User: Which surface of the target, a bacterial VOC family protein, does this antibody Fv cover?

Target: MLGGAQPVAFLAITDVERAKAFYGDVLGLRLISDDPFALVFDLAGVSLRLQKLREFLPHSFTSLGWQVDDATAVIVALRARGVEFERYGFIEQDADGLWTAPGGTRVAWFKDPDGNLLSLTQHAAG

Starting design: VH: QITLKESGPTLVKPTQTLTLTCTFSGFSFSFSLYVDSWIRQPPGKALEWLALILFWDGKRNNPSLKSRLTVTKDTSKNQVVLTMTNMDPVDTATYYCARTEISPTRSYWGQGTLVTVSS VL: DIQMTQSPSSLSTSVGDRVTITCRASQGVDRFLAWYQQKPGKAPKLLIYEASNLASGVASRFSGSGSGTDFTFTISSLQPEDVATYFCQQHSGGSLTFGQGTKLEIK

In silico complex, binder last:
Amino acid sequence: MLGGAQPVAFLAITDVERAKAFYGDVLGLRLISDDPFALVFDLAGVSLRLQKLREFLPHSFTSLGWQVDDATAVIVALRARGVEFERYGFIEQDADGLWTAPGGTRVAWFKDPDGNLLSLTQHAAG
Amino acid sequence: QITLKESGPTLVKPTQTLTLTCTFSGFSFSFSLYVDSWIRQPPGKALEWLALILFWDGKRNNPSLKSRLTVTKDTSKNQVVLTMTNMDPVDTATYYCARTEISPTRSYWGQGTLVTVSS
Amino acid sequence: DIQMTQSPSSLSTSVGDRVTITCRASQGVDRFLAWYQQKPGKAPKLLIYEASNLASGVASRFSGSGSGTDFTFTISSLQPEDVATYFCQQHSGGSLTFGQGTKLEIK
Repeated sequence: MLGGAQPVAFLAITDVERAKAFYGDVLGLRLISDDPFALVFDLAGVSLRLQKLREFLPHSFTSLGWQVDDATAVIVALRARGVEFERYGFIEQDADGLWTAPGGTRVAWFKDPDGNLLSLTQHAAG
Repeated sequence: QITLKESGPTLVKPTQTLTLTCTFSGFSFSFSLYVDSWIRQPPGKALEWLALILFWDGKRNNPSLKSRLTVTKDTSKNQVVLTMTNMDPVDTATYYCARTEISPTRSYWGQGTLVTVSS
Repeated sequence: DIQMTQSPSSLSTSVGDRVTITCRASQGVDRFLAWYQQKPGKAPKLLIYEASNLASGVASRFSGSGSGTDFTFTISSLQPEDVATYFCQQHSGGSLTFGQGTKLEIK
């Protein structure tokens, strides 16, 4: 039943202009609308609703991620736009902040201005 | 309330294998990225890290003890298990388990269990 | 394997004094260093994470600084309840190691 329905993704934000700058200018997503309750961005054909909250405590798990063909190239581009990638110490990450999982999948983490944890994933060649 | 509890034998003989279980409770919401560790402390001495297991089941053992240690995880039972072979009186210590978020703002420790190795 | 050398091994000082404990890593650990307090018979308690961040519920008289190989832990004004052993711990590169500890007493 829901398998054919268009999904909607949700995150929380606390500052509209800051979120517009990050998701629009830094990440390059297209702004669809700005209503009293949310910013809406186009997320590769899925609506991303950034819900406007007065307060928000972000989760420690990944809230949204992108699959990319070349994680290093995307990291370089995002860092040039002011994104800092997370370094944890407990896991082995290269100079770009990439962790290589068993099987060769590569993951890097970064946060939005409200602390939502985001990720890039490059799957192993297959 | 989040708690960790170490369980297992408190007295072992030299050459025997020690098996300790850490049971986690009160984790109603997962910390998606965490590290589970075993640490020991001989009476009156420093803390010594033994082993860790990462959120994706990656494992690391203290190199000075590497062949003696096995760490495993059973997520269905909320348990992490340490096995340490060929126990010796110098291994007498309080053994702790701990869970730390990978962005390490929080660290939870068990109360510790004293394991005595003697004839 | 990363060795952590902590100094001093013991310290006796007066209530209200500033306490300073140092920790040196045998190779760079970035900011991935924690400070723990341990009272007799108790599990260690996290005070400082990632070199300089105060853990939740920890008094503001505790602080930490440093990066790379040299780290400092400070109690700005020693209180009677701060009598404990203090440990630094690195968590860089998939390993953990502790300093040997600093036993803090009030004279």

Advisor: Mainly the target's loop from R87 to I91, plus W99 on a strand and nearby P102. All structures and binding outcomes here come from computation, not measurement. Numbering runs sequentially along each chain. Binder residues carry VH or VL, and the rest are the target's. The template is the best design so far.

User: What consequence do VH L54→I, VH E101→M, VH S103→H and VL E50→V have together? The original residues contact I91, graze F90, contact Y88 and graze R87, respectively.

Advisor: Predicted binding becomes weaker. VH I54 adds W99 and VH H103 keeps Y88, but the other two disengage. An F90 contact and a backbone hydrogen bond to G89 also disappear elsewhere, suggesting a looser hold on the loop.

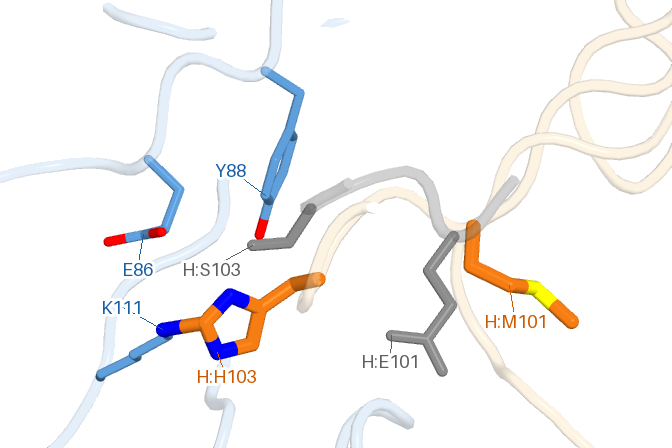
VH S103→H and VH E101→M near target Y88 and K111, with old side chains gray, new ones orange and target residues blue. These views use one predicted model apiece and draw its polar contacts as dashes; the description keeps to bonds found in a majority of the models.

User: Keep, cut or indifferent: VH F55→P, VH I102→L and VL R31→K? The phenylalanine rests on W99, the isoleucine on Y88, F90 and I91, and the arginine hydrogen-bonds to R87's backbone.

Advisor: Indifferent; predicted binding is about flat, so the template stays. Proline leaves W99, leucine drops I91 and lysine only brushes R87. New contacts elsewhere with S60, F61 and W109 may compensate.

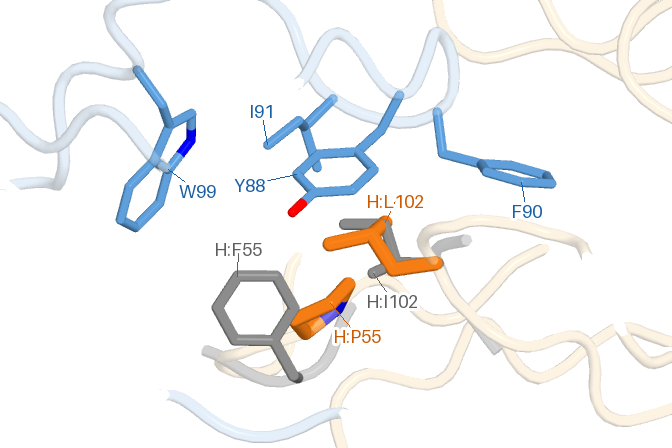
VH I102→L and VH F55→P near target Y88, F90, I91 and W99.

User: Would one expect better or worse binding from VH F55→R alone, replacing the ring against W99?

Advisor: Binding is predicted to weaken. No reliable pose emerges, but a charged side chain plausibly suits this hydrophobic patch poorly.

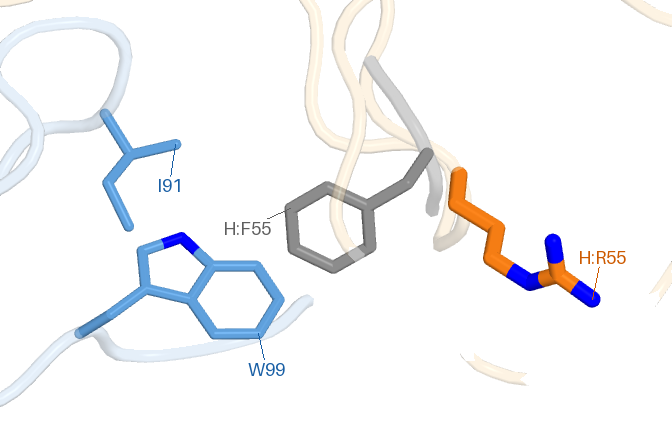
VH F55→R near target I91 and W99.

User: Briefly, what is the expected effect of VH F31→L, VH I102→Q and VL H91→I? The phenylalanine has no stable contact, the isoleucine covers Y88, F90 and I91, and the histidine lies against F90 and hydrogen-bonds to the Y88 and F90 backbones.

Advisor: They are expected to diminish binding. There is no dependable pose to inspect. Polar glutamine among hydrophobic residues could be responsible, as could losing the histidine.

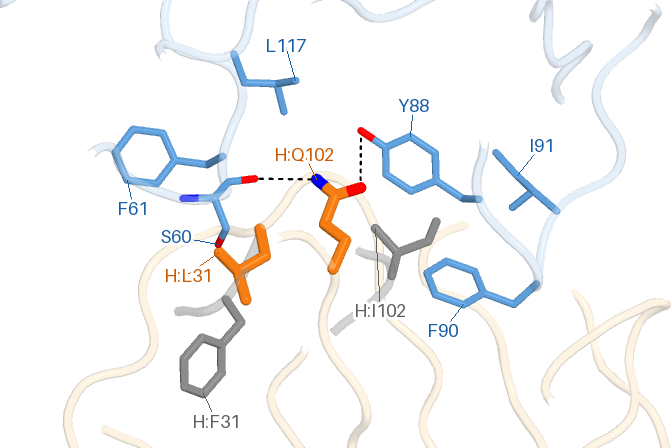
VH I102→Q and VH F31→L with target F61, Y88, F90 and I91.

User: Does a variant with VH F31→T and VL S92→Y bind more tightly or more loosely? The phenylalanine has no lasting partner, and the serine skims G89.

Advisor: Neither; it is predicted to bind about as well, and the template stands. Threonine stays unengaged and tyrosine still only skims G89, so both positions look peripheral.

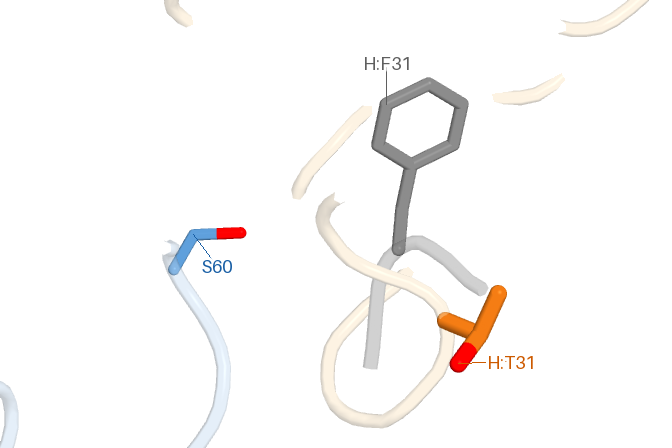
VH F31→T near target S60.

User: What does VH I102→L do by itself, where isoleucine meets Y88, F90 and I91?

Advisor: Predicted binding becomes stronger, making this the template. Leucine keeps Y88 and F90, VH L33 reaches Y88, and VL D30 forms a salt bridge with R87. The different branching may let the loop settle better, although some I91 and F90 packing and a Y88 hydrogen bond are lost, and VL R31 approaches the like-charged R87.

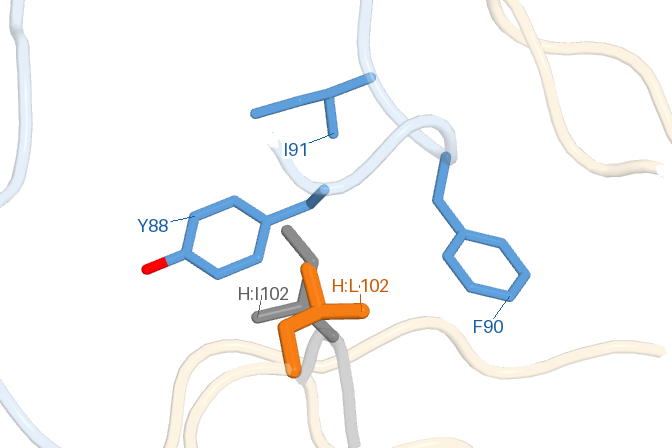
VH I102→L near target Y88, F90 and I91.

User: Give me a call on VL H91→A: keep, cut or indifferent? The histidine lies against G89 and F90, sharing a backbone hydrogen bond with F90.

Advisor: Cut; predicted binding worsens greatly, with no trustworthy pose. Alanine can still make backbone hydrogen bonds, so the missing ring is the likely cause.

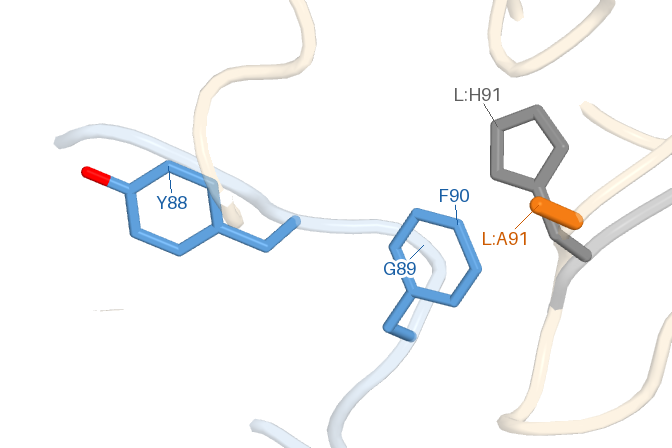
VL H91→A near target Y88, G89 and F90.

User: What would one anticipate from VH T100→L, VH S103→I, VL S92→T and VL G93→A? In order, the originals contact F90, contact Y88, graze G89 and hydrogen-bond to G89's backbone.

Advisor: Binding is predicted to be far weaker. The larger side chains may crowd the loop, but without a credible pose or separate variants, none can be singled out.

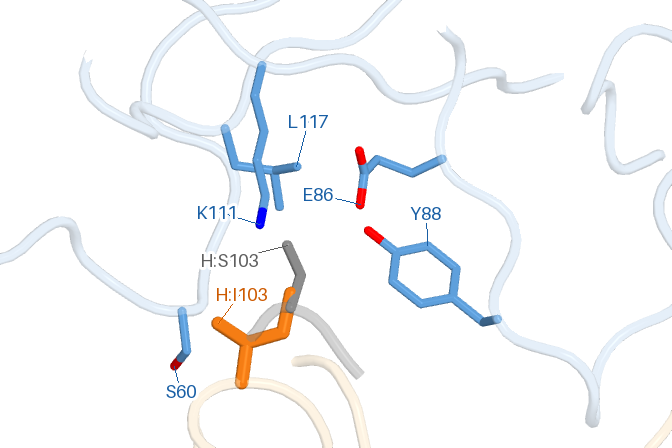
VH S103→I near target Y88, K111 and L117.

User: In short, what should I expect from VH W56→M, VL S92→Y and VL L96→V? The tryptophan touches I91, W99 and P102, the serine brushes G89, and the leucine meets F90.

Advisor: They are expected to enhance binding, and all join the template. Methionine keeps W99, valine keeps F90, and tyrosine has no stable contact. VH L54 gains I91 and W99, and VH L102 regains I91, though the R87 salt bridge goes. Smaller hydrophobic side chains may let their neighbors close in.

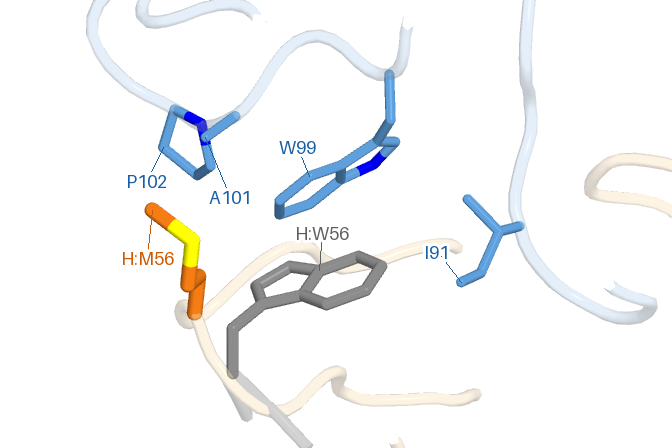
VH W56→M near target I91, W99, A101 and P102.

User: Is binding tighter or looser with VH S30→E, VH R60→H, VL Q89→I and VL H91→I? The serine grazes S60, the arginine forms a salt bridge with E92, the glutamine grazes F90, and the histidine holds G89 and F90.

Advisor: Looser, by prediction. VH E30 and VL I89 make no lasting contact, while VL I91 retains G89 and F90. VH H60 touches E92 without the salt bridge, and VL G93 loses its backbone bonds to F90 and I91. Either loss could matter.

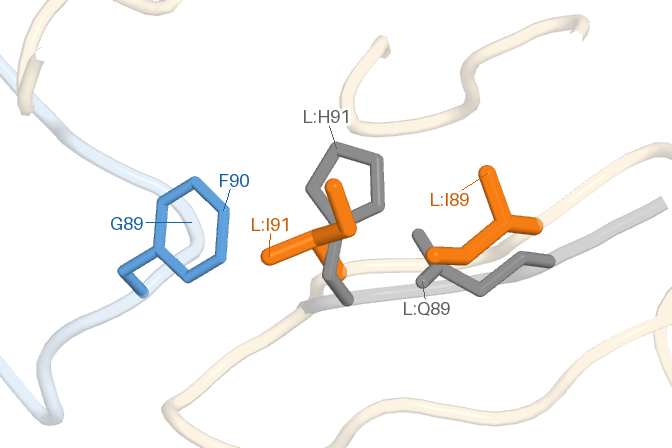
VL H91→I and VL Q89→I near target G89 and F90.

User: What follows from VH G58→L and VL G93→A? The first glycine skims W99 and P102, and the second hydrogen-bonds to the F90 and I91 backbones.

Advisor: Computed binding becomes weaker. Yet leucine now presses against W99 and P102, alanine bonds to G89's backbone instead, and other contacts appear. The contacts don't explain the decline.

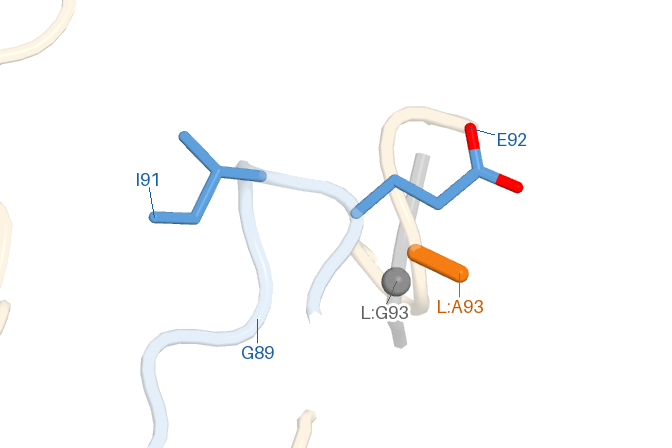
VL G93→A near target G89, I91 and E92.

User: Keep, cut or indifferent on VH P104→G with VL G93→R? The proline has no steady partner now, and the glycine makes those same backbone bonds.

Advisor: Keep; predicted binding improves, and both enter the template. Arginine bonds to G89's backbone and forms a salt bridge with E92, while VH G104 just brushes F90. Some Y88 and F90 packing is lost elsewhere. Alanine also made the G89 bond, so the charge pair is a likelier benefit, though added flexibility in CDR-H3 may contribute.

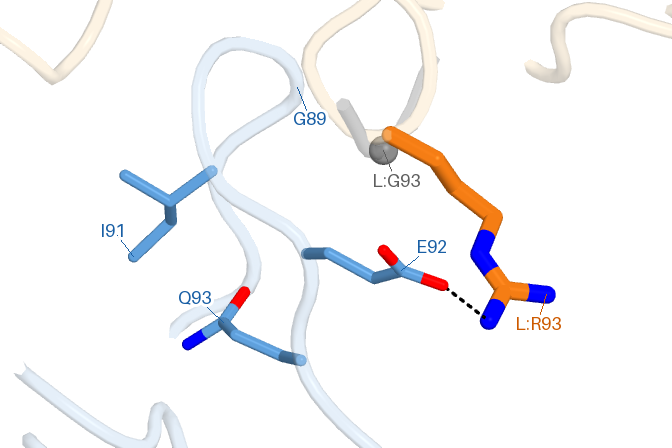
VL G93→R near target G89, I91, E92 and Q93.

User: Would one anticipate a gain or a loss from VH L33→Y, VH L54→I and VL G94→H? The first leucine touches W109, the second I91 and W99, and the glycine bonds to G89's backbone.

Advisor: A loss; predicted binding is weaker. Tyrosine adds hydrogen bonds to T62 and W109, and histidine to E92. However, the G89 bond goes, VH I54 trades W99 for F90, and neighbors lose A101 and I91, which may outweigh the gains.

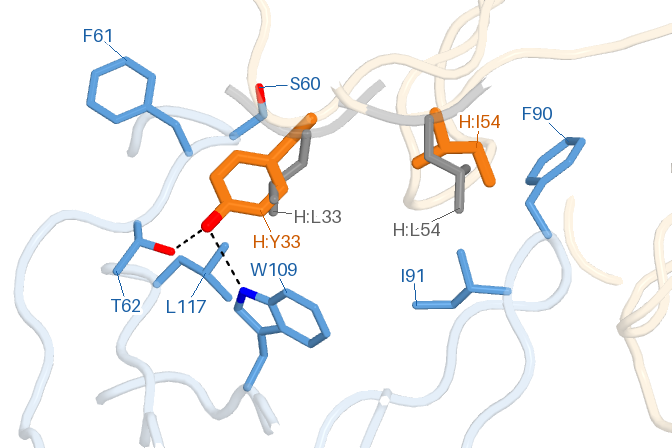
VH L33→Y and VH L54→I with target T62, F90, I91 and W109.

User: What is the expected effect of VH F29→L, VH L54→V, VH S103→D and VL D30→E? The leucine contacts I91 and W99, the serine contacts Y88, and the others have no stable partner.

Advisor: They are expected to enhance binding, and all are carried forward. VH V54 and VH D103 keep those contacts, and VH L29 stays unengaged. VL E30 forms a salt bridge with R87, plausibly through glutamate's longer reach. VH S32 also gains a hydrogen bond to S60, and VH M56 reaches T105, so the benefit may be shared.

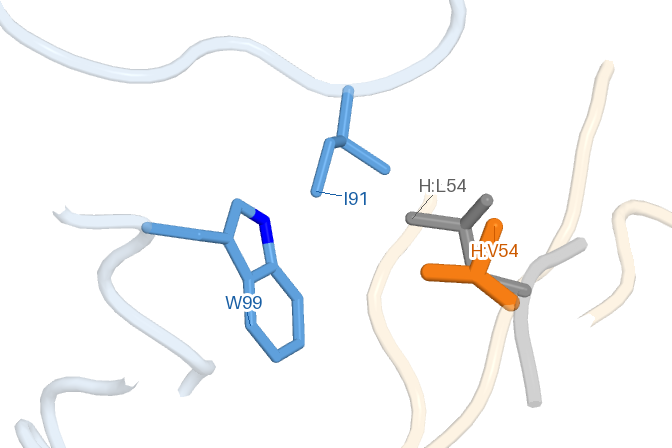
VH L54→V near target I91 and W99.

User: Which design is best overall?

Advisor: That latest template, predicted to bind far better than the start, with a confidently modelled interface: VH: QITLKESGPTLVKPTQTLTLTCTFSGFSLSFSLYVDSWIRQPPGKALEWLALIVFMDGKRNNPSLKSRLTVTKDTSKNQVVLTMTNMDPVDTATYYCARTELDGTRSYWGQGTLVTVSS VL: DIQMTQSPSSLSTSVGDRVTITCRASQGVERFLAWYQQKPGKAPKLLIYEASNLASGVASRFSGSGSGTDFTFTISSLQPEDVATYFCQQHYRGSVTFGQGTKLEIK

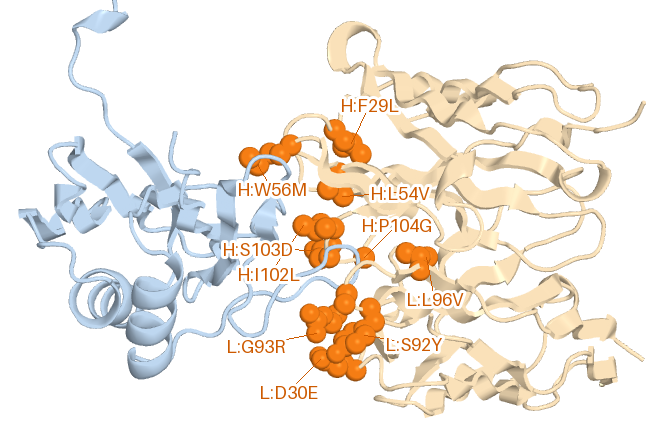
The final complex, with the target pale blue, the binder pale orange and side chains that differ from the start as orange spheres.

User: What does this target want from a binder?

Advisor: The predictions favor close packing around the target's Y88 to I91. The clearest evidence, from single substitutions, supports leucine over isoleucine at VH 102, histidine over alanine at VL 91 and, against W99, phenylalanine over arginine at VH 55.

Less certainly, since they changed in groups, the predictions favor modest hydrophobic side chains at VH V54, VH M56 and VL V96, and complementary charges flanking that core: VL E30 for R87 and VL R93 for E92. They also lean toward keeping VH R60 for E92 and VL G94 for its backbone bond to G89.

They argue against removing the VL H91 ring, putting positive charge at VH 55, or enlarging several loop-facing residues at once. Extra contacts alone do not ensure better predicted binding.